The target is a bacterial N-acetylmuramoyl-L-alanine amidase.

Target sequence: MKIGIDPGHGMANRKAGVFDPGAVHTPSHPPLFEADVVLEYGLALKERLRSGSFEVFITRQDSQTPTPLSQRAQRVKEAGSDILISLHLNASDNPAAQGVEVIYNRDNSKPLAQLIQDRLVRTTHFRDRGIKNRPELAVLKFTGPAVLIELGFISNEHDRNTLLEAEVREAINDAIVDALDEFIQSRQAIPAHMA

Starting nanobody, numbered sequentially along its chain: QVQLVESGGGSVQAGGSLRLSCAASGVISSIVLMGWFRQAPGKQREFVAAIVTVDDTTYYADSVKGRFTITRDNAKNTMYLQMDSLKPEDTAVYYCNADTPGRRGTRNEYWGQGTQVTVSS

Here is the predicted structure of the unmutated complex.
């Protein structure tokens, strides 16, 4: 089983040669970029998955590799990935907006989205924003099971500070791996002749 | 390898306006975020405003929101801070700042020399 990890934003995401930080938290010095936070989560998730005997593809491993939004789903597919996990942070002009949500496109992804959402809420105690269907998101054009995780709001002080704790990152990535294991096991428990 | 040069500082009476400019040169294609910080005598440097280069999303400190406007001219590689309804507490040295991507969540920061803004009552 090969997992495609997609840390959102970064170099050339929206425009060739231009770095996309995603959402930014500016009162900090230095400023906090969504692109940097989700890269750190993605790199840690990659190592966690590899220790669990998964093969892994990751769309970017640094801030320099061009990763156009329009190419992410195709690159994950061309790498032979079975499942796509895209990592993001949410943002709002309202600093009180908070919580975790998991976004999906296809019916094959809805059970995975729900498993991840439930485990992330239990792990973080963040507000449960539920799962959302967003068929327009380019990265979710991946034809296998695919989700985009909004881990929390960079604009919300509690979500932001919690997500920056290394122990929380580890626990979140454990929850994602546990959800993947449960999802894969449930698919293997259904004999092919009964489908 | 980014150089930043501020201009447009000066003295103005309370209620007045000033426009600061920050011209960027060098390896400017890598700039992700440009902004303004200020430092009054005996105080810590504080955030004023920032603009994201990819989409011109703007951020403002609460103390300046509604009075200050940050903009950018891509063709001239210049950022501007329009400061309206100035107050004596806006008196400070204003610094232009730029960030470029670094490795694994680090950043390279560049700072201008600063320009003095004095608001008299």
């Amino acid at each position: 089983m090969k997992i495609g990890i997609d840390p959102g934003h970064g170099m050339a995401n929206r425009k060739a040669g231009v770095f996309d930080p995603g959402a930014v938290h500016t009162p900090s010095h230095p400023p906090l970029f969504e692109a940097d936070v989700v890269l750190e989560y993605g790199l840690a998730l990659k190592e966690r998955l590899r220790s669990g005997s998964f093969e892994v593809f990751i769309t970017r491993q640094d801030s320099q590799t061009p990763t156009p939004l329009s190419q992410r789903a195709q690159r994950v597919k061309e790498a032979g990935s079975d499942i796509l996990i895209s990592l993001h942070l949410n943002a709002s002009d309202n600093p009180a907006a908070q919580g975790v949500e998991v976004i999906y496109n296809r019916d094959n992804s809805k059970p995975l989205a729900q498993l991840i959402q439930d485990r992330l809420v239990r792990t973080t105690h963040f507000r449960d924003r539920g799962i959302k269907n967003r068929p327009e998101l380019a990265v979710l054009k991946f034809t296998g099971p695919a989700v985009l995780i909004e881990l929390g709001f960079i604009s919300n002080e509690h979500d932001r500070n919690t997500l920056l704790e290394a122990e929380v990152r580890e626990a979140i990535n454990d929850a994602i791996v546990d959800a993947l294991d449960e999802f894969i096991q449930s698919r293997q428990a259904i004999p092919a002749h009964m489908a | 390898q980014v150089q930043l040069v501020e201009s447009g500082g000066g003295s103005v009476q309370a209620g007045g306006s000033l426009r600061l400019s920050c011209a960027a040169s060098g390896v400017i294609s890598s700039i992700v975020l440009m902004g303004w910080f200020r430092q009054a005598p005996g105080k810590q440097r504080e955030f004023v405003a920032a603009i994201v280069t990819v989409d011109d999303t703007t951020y403002y400190a609460d103390s300046v929101k509604g009075r200050f406007t940050i903009t950018r001219d891509n063709a001239k590689n210049t950022m501007y801070l329009q400061m309206d309804s100035l107050k004596p507490e806006d008196t400070a040295v204003y610094y232009c700042n730029a960030d470029t991507p670094g490795r694994r969540g680090t950043r390279n920061e560049y700072w201008g020399q600063g320009t003095q803004v004095t608001v008299s009552s």

All structures and effects on binding described here are computed, not measured.

What does the replacement D55W do in the nanobody's CDR2?

Prediction: The predicted effect is negative. D55 lies against target R14 and forms a salt bridge with it, whereas the tryptophan variant has no reliable pose. The large ring may be hard to accommodate here. The starting design remains the reference, against which each step is compared.

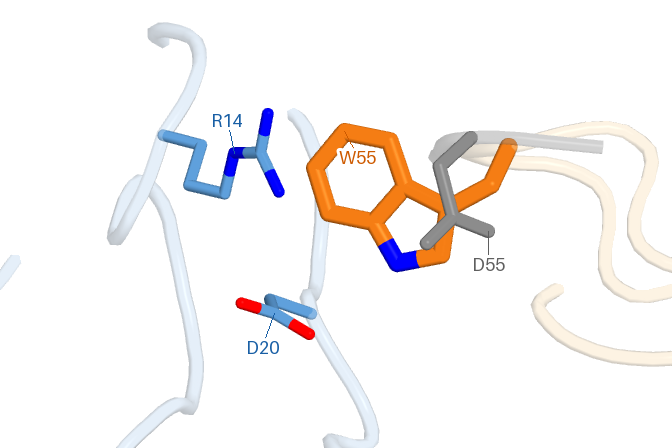
D55W beside target R14 and D20, with the old side chain gray, the new one orange and target residues blue. In every panel, a dashed line is a polar contact in that particular model; a bond that most other predictions lack is treated as absent in the text.

How does R107K, in CDR3, compare?

Prediction: It is predicted to impair binding severely. R107 forms a salt bridge with target D36, hydrogen-bonds to the backbone of P31 and rests on F33. With lysine, the complex cannot be modelled confidently. Charge alone seems insufficient: arginine's flat, branched tip can make several interactions at once.

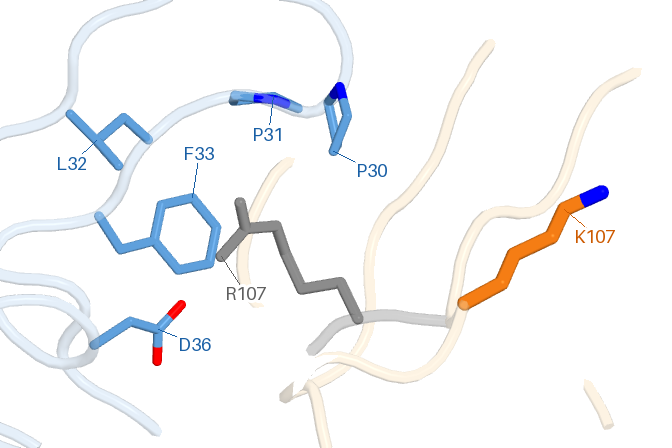
R107K, laid onto the earlier design's pose, near target P31, F33 and D36.

What about L33W, in CDR1?

Prediction: Predicted binding is greatly reduced. The binder's L33 sits against target P31 and F33, and no dependable pose emerges with tryptophan. Both side chains are hydrophobic, so size or shape is the likely problem.

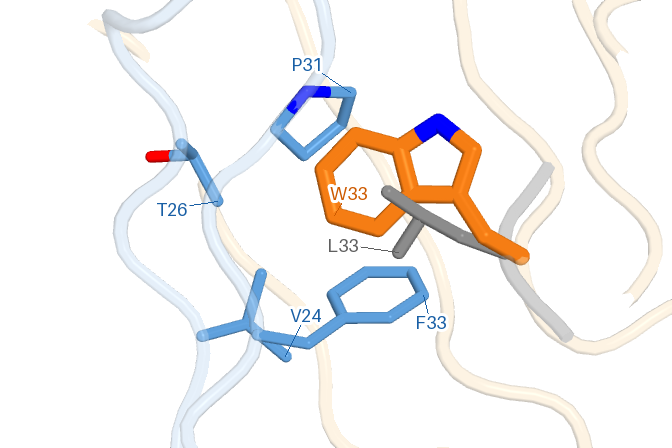
L33W with target V24, T26, P31 and F33.

What happens with V52P, in CDR2?

Prediction: The predicted effect is strongly negative. V52 makes a nonpolar contact with target P21, while the proline variant's placement is uncertain. Proline restricts the backbone and removes its amide hydrogen, which may distort the loop.

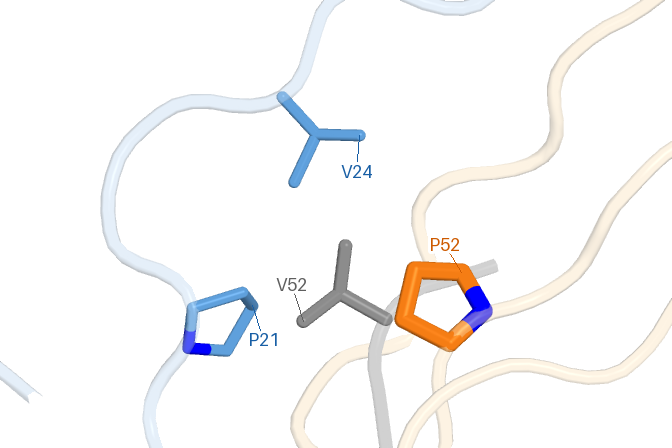
V52P near target P21 and V24.

Does G105N, in CDR3, make a difference?

Prediction: Predicted binding is essentially unchanged. G105 only grazes target D36, and asparagine finds no lasting partner. Binder F47 gains a contact with target P27, without evident benefit, so glycine stays.

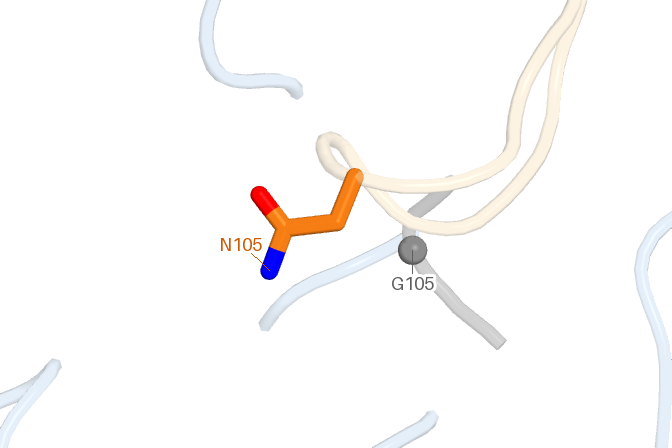
G105N, with the old binder laid onto the new pose and no target residue close enough to draw.

Back at position 52, how does V52L fare?

Prediction: This replacement is predicted to impair binding, though less than proline. Valine's contact with target P21 again gives way to an uncertain pose. Leucine is also nonpolar, so the site probably favors valine's compact, branched shape.

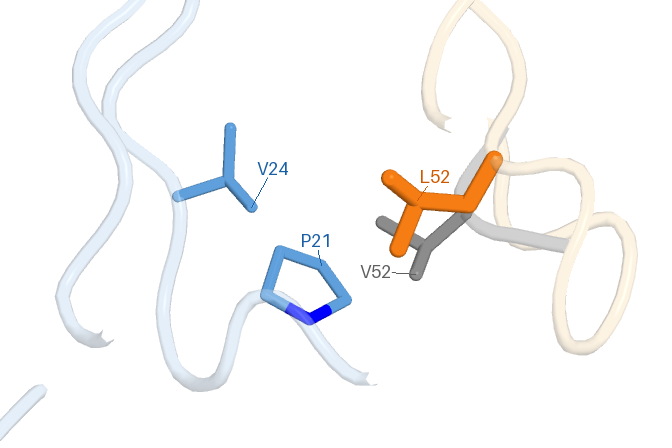
V52L near target P21 and V24.

What follows from D99Y, in CDR3?

Prediction: Predicted binding is improved, and this variant becomes the reference. Both residues touch target P31, so the contacts alone do not explain the gain. An aromatic face plausibly suits a proline ring better than a charged carboxylate does.

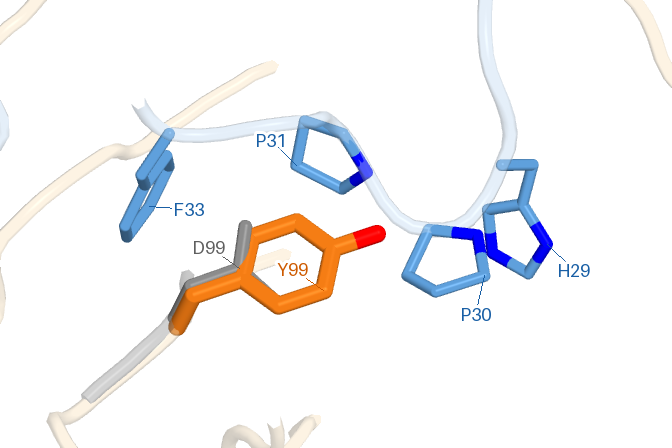
D99Y with target H29, P30, P31 and F33.

What does T57R do in CDR2?

Prediction: The predicted effect is positive, and R57 joins Y99 in the reference. Threonine has no stable target contact. Arginine hydrogen-bonds to the backbone of target G22 but also brings its positive charge near that of target R14. These opposing changes leave the cause unsettled.

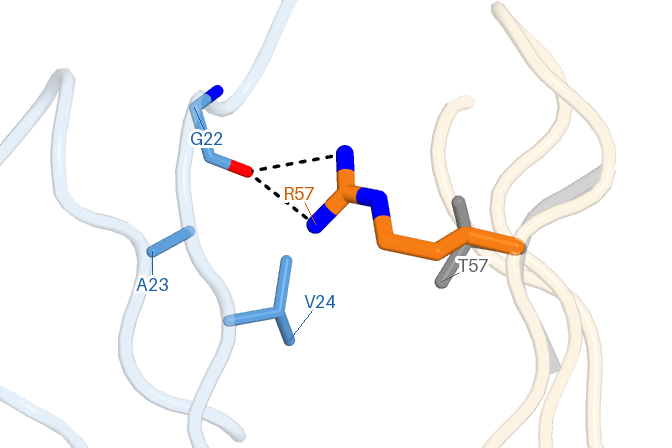
T57R beside target G22, A23 and V24.

Where does D55S take this reference?

Prediction: Predicted binding stays about level, so D55 is kept. Serine gives up the salt bridge and only brushes target R14. Binder V54 and R57 lose hydrogen bonds to target K15 and G22, while binder Y59 gains one to the backbone of target V24. The bridge appears dispensable, suggesting that tryptophan's difficulty was bulk.

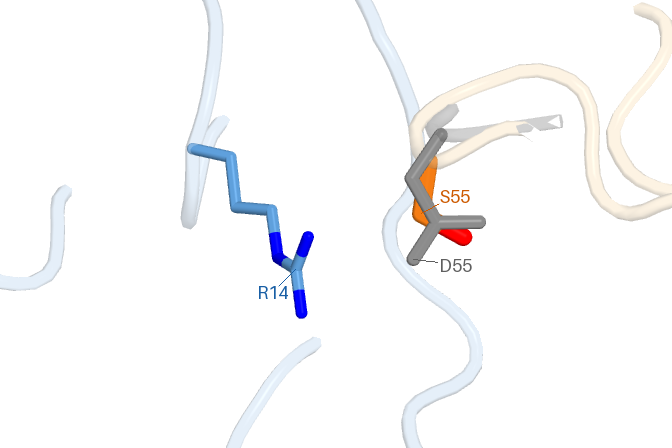
D55S beside target R14.

What if Y99D restores the original aspartate?

Prediction: Predicted binding is reduced, and tyrosine stays. Position 99 still touches target P31, but binder R104 loses a salt bridge to target E40, and binder E109 a hydrogen bond to target H29. Tyrosine may help hold the rest of CDR3 in place.

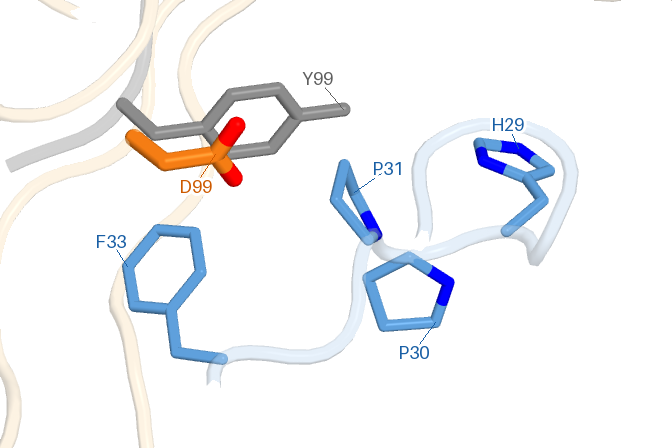
Y99D with target H29, P30, P31 and F33.

How does R103K, in CDR3, perform?

Prediction: The predicted effect is neutral. Arginine has no persistent partner on the target, and lysine makes only a glancing contact with target S63. The reference stands.

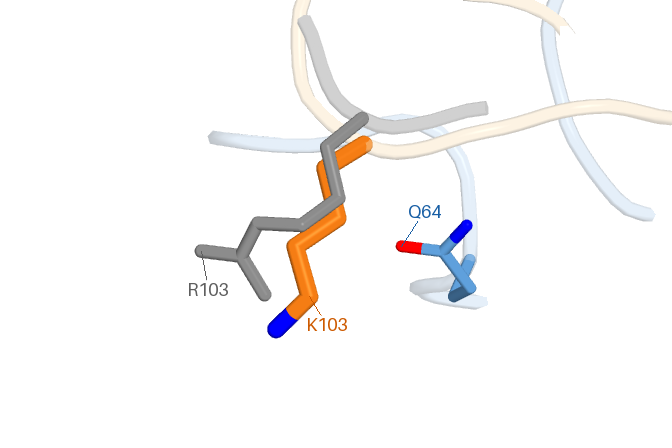
R103K near target Q64.

And what of reversing that charge with R103E?

Prediction: Predicted binding is again about the same. Like arginine, glutamate makes no regular contact, although neighboring R104 loses its interactions with target E40 and L43. Charge at position 103 seems to matter little, and arginine stays.

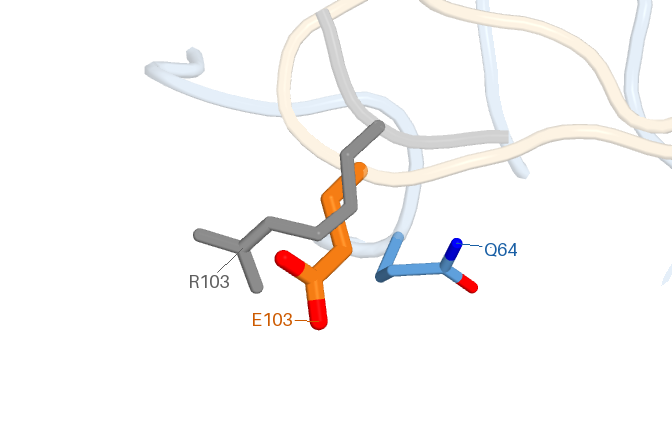
R103E near target Q64.

What comes of P101I, in CDR3?

Prediction: It is predicted to improve binding greatly, giving a new reference. Proline touches target F19, whereas isoleucine reaches both F19 and F33. Binder Y99 now meets target F33 too, V54 meets target K15, and Y59 hydrogen-bonds to the backbone of target V24. Meanwhile, binder L33 leaves target F33, and R104 leaves target E40 and L43. A branched hydrocarbon lying against both aromatic rings probably outweighs those losses.

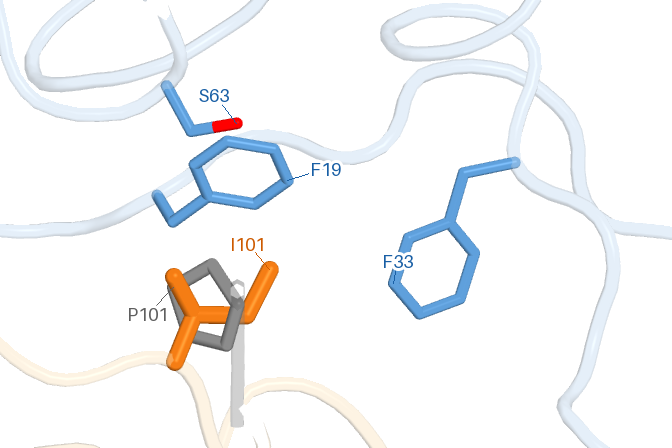
P101I with target F19, F33 and S63.

What does R57L change in CDR2?

Prediction: Predicted binding is nearly unchanged, so arginine is retained. Leucine has no consistent target contact, shedding both the hydrogen bond to target G22 and the like-charge encounter with target R14. Binder V54 also loses its contact with target K15. The changes may cancel, or the hydrogen bond may count for little.

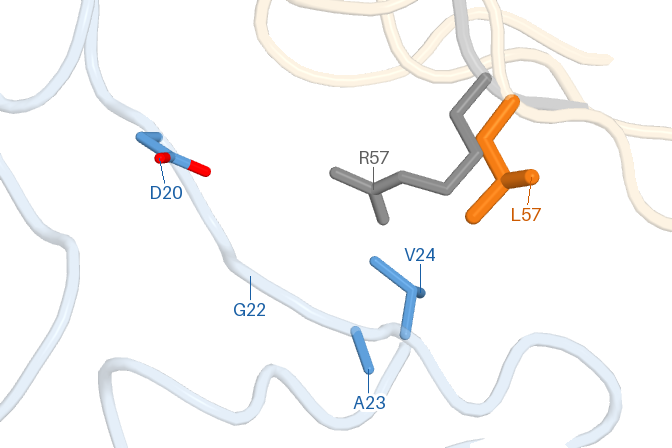
R57L with target D20, G22, A23 and V24.

What happens when Y99G removes the side chain at position 99?

Prediction: The predicted effect is strongly negative. Tyrosine covers target P31 and F33, while glycine holds neither. Binder R107 trades its hydrogen bond to target S63 for contacts with those two residues, E109 meets target P30, and V54 leaves target K15. This rearrangement apparently cannot make up for the ring, so Y99 stays.

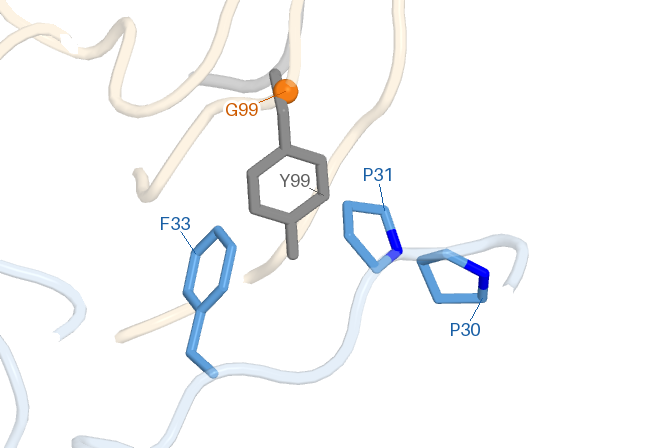
Y99G with target P30, P31 and F33.

How does D55S fare with I101 now present?

Prediction: Predicted binding is improved, and S55 enters the reference. Again the salt bridge with target R14 becomes a marginal contact, while binder V54 leaves target K15 and R57 loses its hydrogen bond to target G22. These losses do not explain the gain. The same replacement was neutral alongside P101, so its value may depend on the surrounding design.

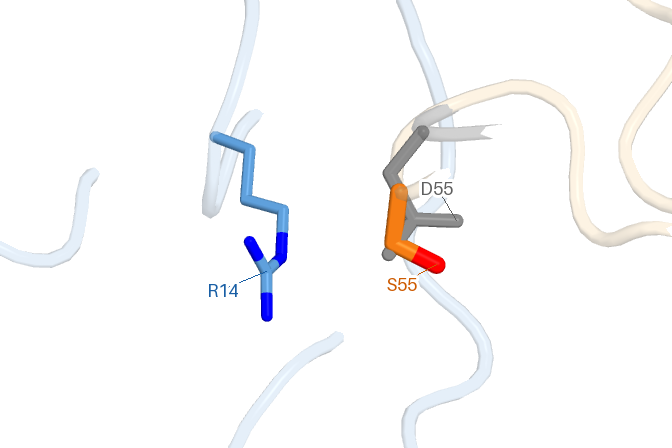
D55S beside target R14.

The best design carries D55S, T57R, D99Y and P101I. Its predicted binding is greatly improved over the start, and its interface is modelled with confidence.

Final sequence: QVQLVESGGGSVQAGGSLRLSCAASGVISSIVLMGWFRQAPGKQREFVAAIVTVSDRTYYADSVKGRFTITRDNAKNTMYLQMDSLKPEDTAVYYCNAYTIGRRGTRNEYWGQGTQVTVSS

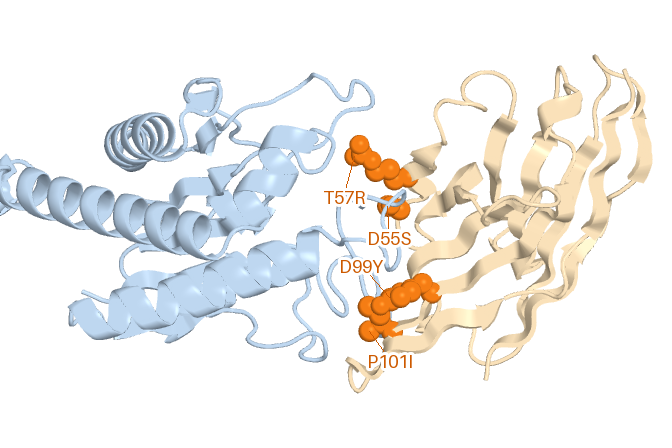
The whole final complex, with the target pale blue, the binder pale orange and side chains that differ from the start as orange spheres.

What, then, does this target want? The predictions favor nonpolar coverage of its loop residues F19, P21, P31 and F33. On the binder, that means an aromatic ring at 99, isoleucine at 101, leucine at 33 and valines at 32 and 52. Binder V54 and F47 extend the contact to target V18 and T26, respectively.

Polar contacts complete the modelled interface: binder R107 with target D36 and S63, Y59 with the backbone of target V24, and E109 with target H29. Of these positions only 107 is tested, and it favors arginine over lysine. Position 55 does best with a small serine once I101 is present, 57 accepts arginine or leucine, and 103 and 105 tolerate the replacements tried. The predictions argue against tryptophan at 33 or 55, proline or leucine at 52, and aspartate or glycine at 99.